Side-chain choices for a nanobody against a 2Fe-2S ferredoxin

The most distinctive residue at this site is a loop histidine, which several nanobody side chains surround in the starting model, with an arginine next to it on a strand. The target is a 2Fe-2S ferredoxin from Planctomycetota, and the binder is a 120-residue nanobody. Nothing here has been made or assayed, so every structure and binding effect is a prediction.

Target sequence: MTPEERRELAAIADKLLIGHFHRHVFLCLGPTCCASEAGEAAWDALKRELKDRNLSLAAGPAACYRTKVGCLRVCKGGPVMVVYPEGTWYAGMTADRVPRFVEEHLVGGRPVEDWVFARNPL

Starting nanobody: DVQLVESGGGLVQAGGSLGLSCAASGTDFPPYLMGWYRQAPGKQREMVATSFNTGITRYADSAKGRFTISRDNAKNTVYLQMNSLKPEDTAVYYCNYYIFDEKRKLTQYWGQGTQVTVSS

The two are predicted to dock like this:
């Protein structure tokens, strides 16, 4: 990696608050863990709920960073979602469940225990 | 109306300790994210320590091992214990709260700041 490439990537990371945000949600959209339509619907619900609560990147360090992924290696029971750094793994995260997850876990600090199947805090 | 009041600043000799506190009024809900920032003359405001509503804390590299953030939810108060202070810690220290408003939107509030001066 050239020095110029490193500077360009560092500028992108700064704009994305990499190194500053406190929480990261990963959502598996399938197709292995769930139908792609279900995964995309859950992703759209997550984007909407975070924006509606001012938890998007505009919140700075308070932002909840979100990443859609093709696979979290849990190839069933999707959509599968994990929240770091607490390491809370959720199954069955359909679009209709996303609002309660955001309200109870992200806003309230209380995971929705009925939907949690594993924990691996980092 | 939410108001944040910092206290505990002052003059201290290098190697000394200070405890800062920041009490929030005008809200009945625990804050989502609480933190301490500082700004030295001619520098940008920088994060010192933050405490998330899950209990997770983060520290700037310059603060790790010397500063400890803590909270008392019953008093809606965040604390910063600063040990082994150095002259480069001299700054105005601001508390910062992120609180969901009645429309369930995250809103940021700042205190007025408290001066910390560390002499040689």

Numbering runs sequentially along each chain, without an antibody scheme, which makes that pair the target's H22 and R23. Mutations are always in the nanobody, and each step is compared with the parent sequence, meaning the best design so far.

The first step is I56->T + L106->V. In CDR2, I56 rests against target P85, while L106 in CDR3 hydrogen-bonds through its backbone to target R53 and N54 and leans on the latter. The modelled interaction gets much weaker, and both mutations are dropped. T56 still reaches P85, and V106 adds contact with target L55, but the backbone bond to R53 is gone. A beta-branched residue may distort that pairing, though the threonine could share the blame.

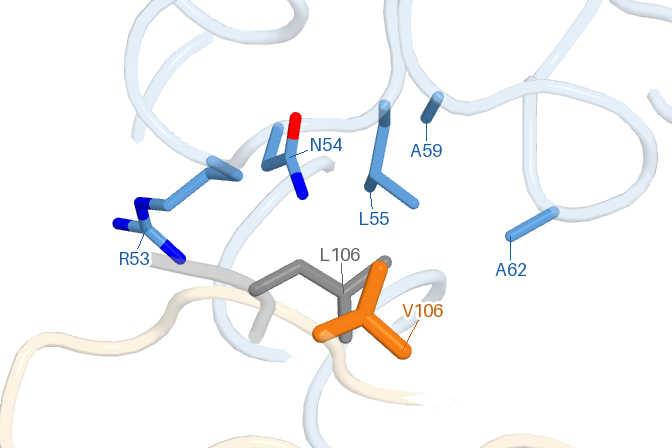
L106->V near target R53, N54 and L55, with the old side chain gray, the new one orange and target residues blue. These views use one predicted model apiece and draw its polar contacts as dashes; only those that persist from model to model count as bonds in the text.

Next comes Y32->R + F52->Y. The CDR1 tyrosine hydrogen-bonds to target R23 and lies against target L55, A62 and V107, and F52 in CDR2 covers target H22 and R23. Predicted affinity hardly moves, so the parent sequence stays. Y52 keeps the phenylalanine's contacts. R32 bonds to the target backbone at A62 and L106 but brings positive charge close to R23, so gains and costs may cancel.

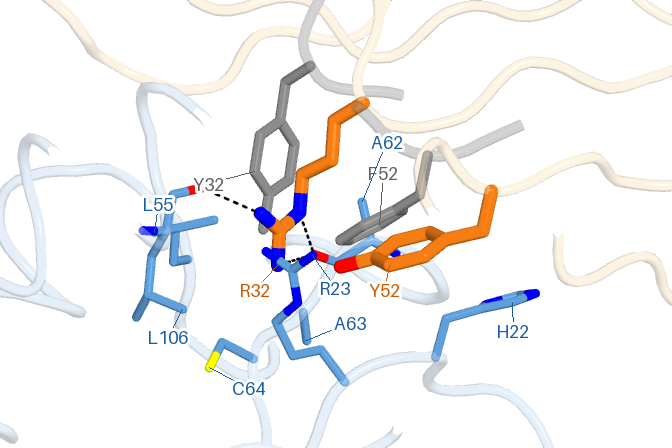
Y32->R + F52->Y with target H22, R23, L55, A62 and L106.

K105->Q + L106->D changes neighbours in CDR3, where K105 bonds to the backbone of target D52 and L106 pairs with target R53 and N54. This variant is expected to be a much weaker binder and is discarded. It has no reliable docked model. Losing a positive charge and adding a negative one near target D52 could be unfavourable, but the two mutations cannot be separated.

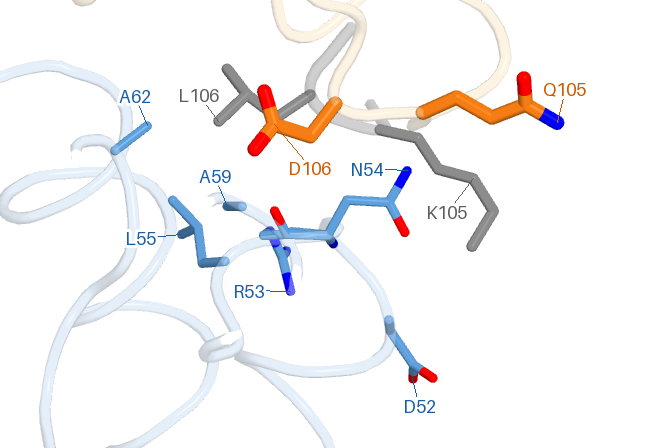
K105->Q + L106->D laid onto the parent's pose, near target D52, R53 and N54.

F52->R replaces the ring lying over target H22 and R23. Predicted affinity falls, and F52 stays. The arginine hydrogen-bonds to both the side chain and backbone of H22, but it sits near the like charge of R23, and nanobody R58 loses its bond to the backbone of target H20. Those costs probably outweigh the new bonds.

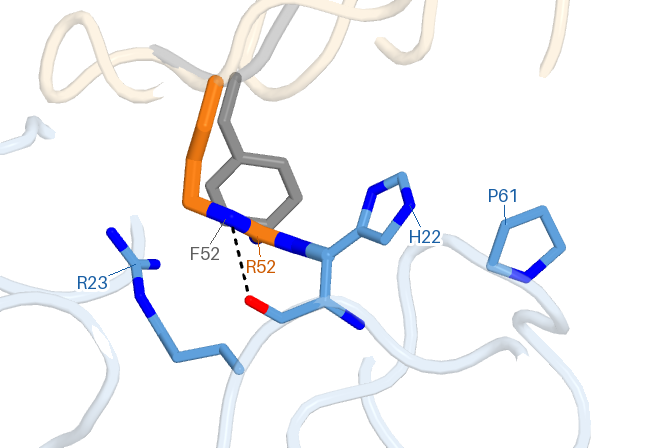
F52->R beside target H22 and R23.

In L33->Y + K105->T, the CDR1 leucine starts out touching target H22 and A62, and the lysine bonds to the backbone of target D52. The modelled interaction becomes far weaker, and neither mutation is kept. The complex cannot be placed with confidence. Tyrosine may be too large for the leucine's space, or threonine too short to do the lysine's job.

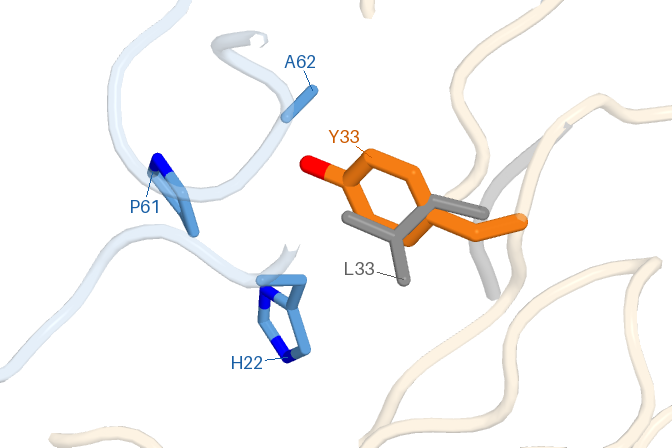
L33->Y laid onto the parent's pose, near target H22, P61 and A62.

F52->P again removes the ring from target H22 and R23. This time predicted affinity rises, and the variant becomes the parent sequence. Proline keeps the H22 contact and gives up R23, while nanobody Y98 gains contact with target P61. The contacts do not fully explain the gain, though proline might steady CDR2 in a useful shape.

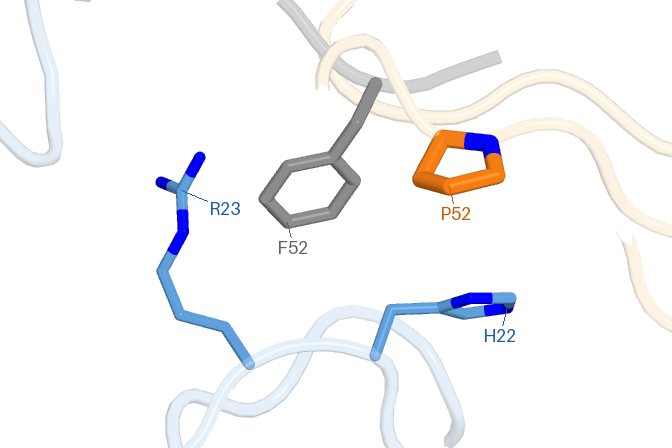
F52->P beside target H22 and R23.

N53->K alters the adjoining CDR2 residue, which now only grazes target R23. The result is expected to be a far weaker binder, so N53 remains. No dependable pose emerges, but repulsion between the lysine and R23 is a reasonable guess.

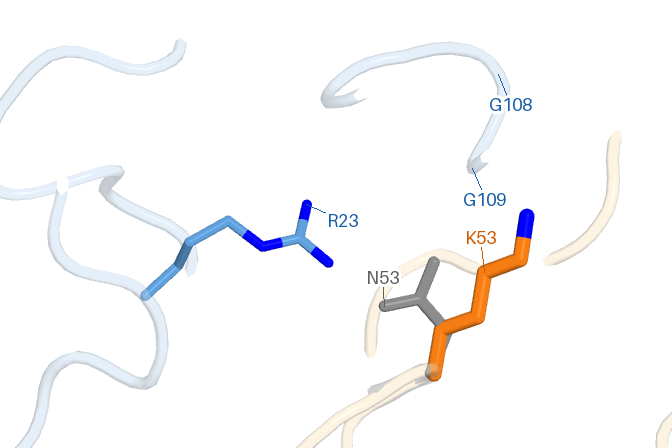
N53->K laid onto the parent's pose, near target R23, G108 and G109.

N53->D + Y98->W changes the same lightly engaged asparagine along with a CDR3 tyrosine that bonds to the backbone of target A59 and rests on target P61 and A62. The modelled interaction is about as strong as before, and the pair is not adopted. D53 hydrogen-bonds to target H22, but nanobody L33, T50 and R58 each lose a contact with that histidine. W98 lies against A59 and A62 without the tyrosine's bond. It looks like a rearrangement with no net benefit.

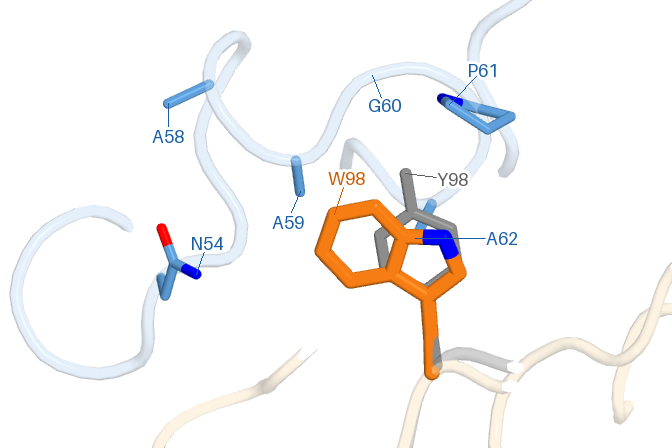
Y98->W near target A59, P61 and A62.

R58->Y replaces a CDR2 arginine that bonds to the backbone of target G19 and F21 and lies against target H22. Predicted affinity drops, and the arginine is retained. Tyrosine only rests on target H20. A guanidinium group can donate hydrogen bonds to several carbonyls at once, which a phenol cannot, and that likely accounts for the loss.

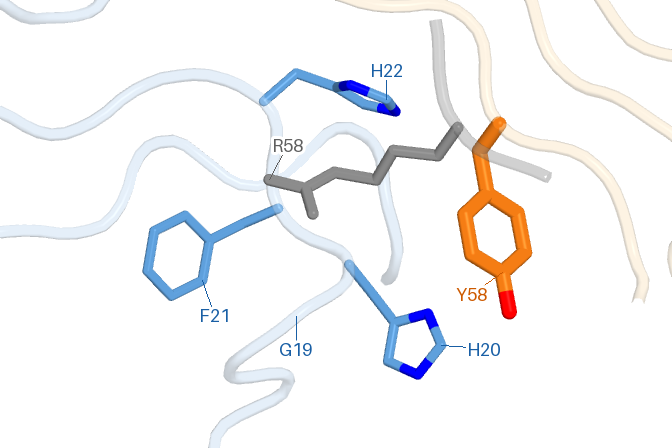
R58->Y along the target loop of G19, H20, F21 and H22.

P30->R changes a CDR1 residue with no lasting target contact. The modelled interaction gets weaker, leaving the parent sequence as it is. R30 does form a salt bridge with target E103, so the contacts do not explain the result. An exposed ion pair may be worth less than the rigidity proline gives the loop.

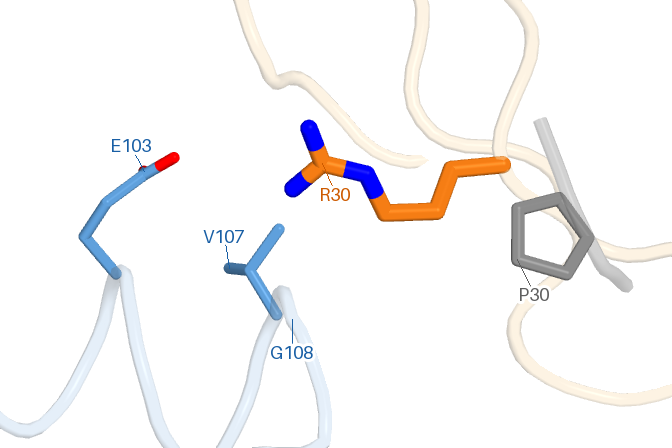
P30->R near target E103, V107 and G108.

Y98->W now appears alone, replacing the tyrosine that bonds to target A59 and touches P61 and A62. Predicted affinity is essentially unchanged, and Y98 stays. Tryptophan again lies against A59 and A62, and its larger surface may make up for the missing hydrogen bond.

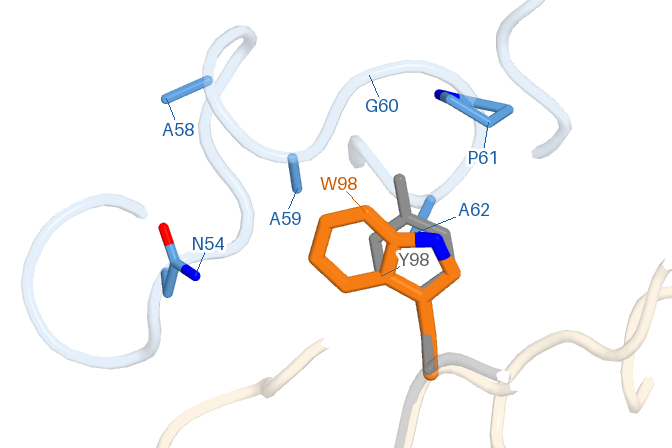
Y98->W with target A59, P61 and A62.

L33->G + L106->F changes the leucine touching target H22, P61 and A62 and the one paired with target R53 and N54. The variant is expected to be a much weaker binder and is set aside. Its docking is too uncertain to read contacts from. Glycine could leave a cavity and phenylalanine could crowd the backbone pairing, and either might be enough.

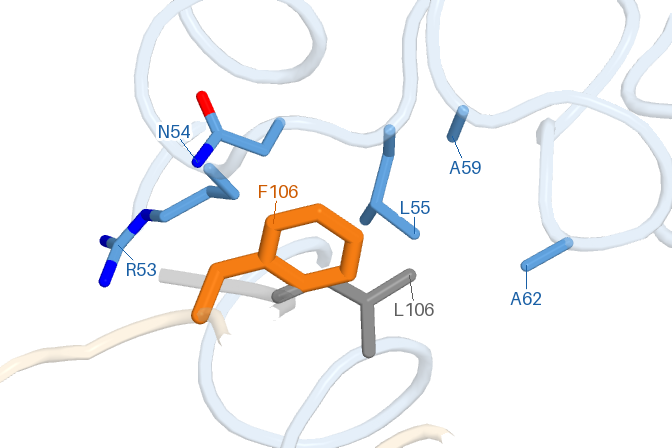
L106->F laid onto the parent's pose, near target R53, N54 and L55.

P30->R + N53->D combines mutations at the proline with no steady partner and the asparagine that brushes target R23. The modelled interaction gets stronger, and this becomes the parent sequence. D53 forms a salt bridge with R23, and R30 now bonds to the target backbone at L106 and V107, at the end of a helix where carbonyls tend to be available. Arginine alone lowered predicted affinity, and aspartate alongside W98 left it level, so the two may depend on each other. Since N53->D is never tried alone, the credit stays with the pair.

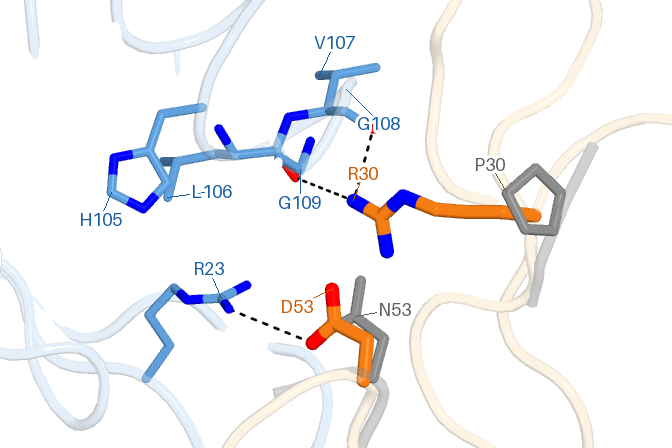
P30->R + N53->D with target R23, L106 and V107.

P52->R swaps out the proline resting on target H22. Predicted affinity falls, and the mutation is rejected. The arginine bonds to the backbone of target F21 and H22, but nanobody T50 loses its bond to H22 and R30 its bond to target L106. Arginine here has now fared poorly in both backgrounds, perhaps because it disturbs existing bonds while making its own.

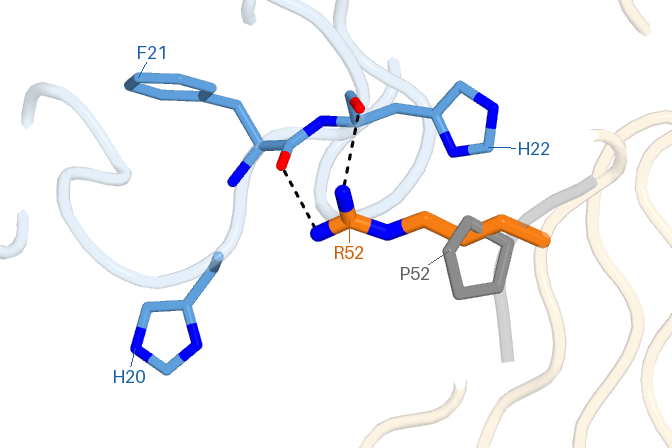
P52->R beside target H20, F21 and H22.

R104->K concerns a CDR3 arginine that forms a salt bridge with target E103 while sitting near the like charge of target R53. There is little change in predicted affinity, so R104 is kept. Lysine preserves the salt bridge and touches target V107, while nanobody R30 loses its bond to target L106. Either positive side chain seems able to serve E103.

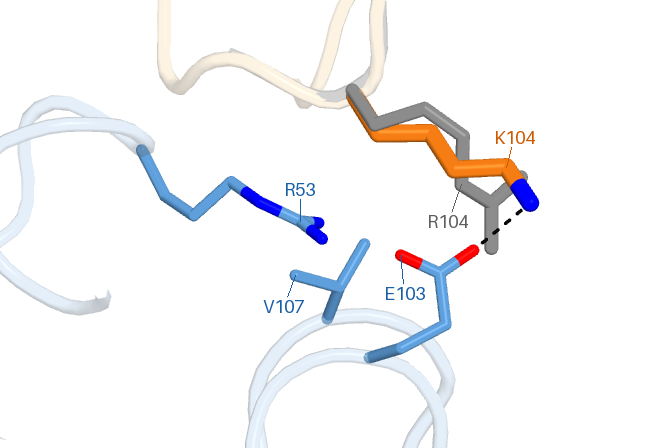
R104->K among target R53, E103 and V107.

P52->F puts the original residue back in place of the proline on target H22. The result is expected to be a stronger binder and becomes the parent sequence. The ring covers target H22, R23 and P85, nanobody I56 regains P85, and R58 bonds to the backbone of target H20 again. Proline was preferred earlier, so the best choice here evidently depends on the rest of the sequence. Possibly R30 and D53 position the loops so that the ring fits better.

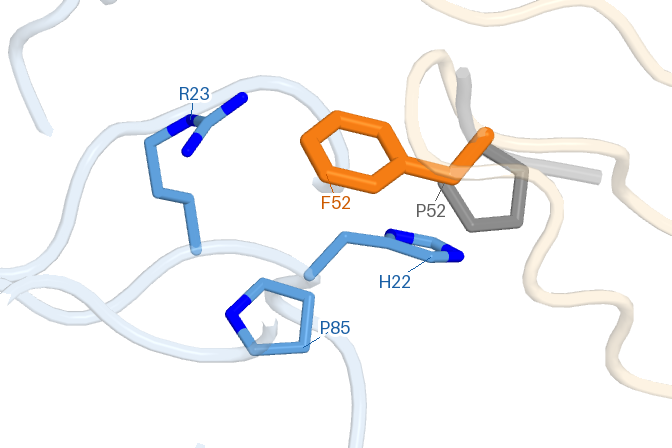
P52->F against target H22, R23 and P85.

That variant is the best overall. It differs from the start only by P30->R + N53->D, has a confidently modelled interface, and is expected to be a much stronger binder than the starting nanobody.

Final nanobody: DVQLVESGGGLVQAGGSLGLSCAASGTDFRPYLMGWYRQAPGKQREMVATSFDTGITRYADSAKGRFTISRDNAKNTVYLQMNSLKPEDTAVYYCNYYIFDEKRKLTQYWGQGTQVTVSS

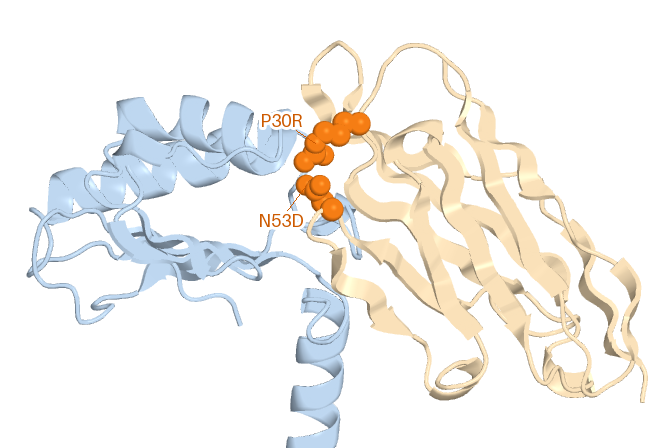
The whole final complex, with the target pale blue, the nanobody pale orange and the side chains that differ from the start as orange spheres.

For this target, the predictions favour surrounding H22 with nanobody L33, T50, F52 and R58, with the arginine also bonding to the target backbone from G19 to F21. Target R23 is best met by a hydrogen bond from Y32 and a negative charge at nanobody position 53. That aspartate helps in combination with R30, although R30 has no steady contact in the final model. Nanobody position 98 accepts tyrosine or tryptophan over target A59 and A62, and position 104 accepts arginine or lysine opposite target E103. F100, never varied, covers target L55 and V107.

The predictions argue against lysine at nanobody position 53, arginine at 52 and tyrosine at 58. They also favour leaving L33, K105 and L106 alone, the last two holding CDR3 against target D52 to N54. Every variant that changes any of the three has much lower predicted affinity, though each carries two mutations, so the individual costs remain unknown.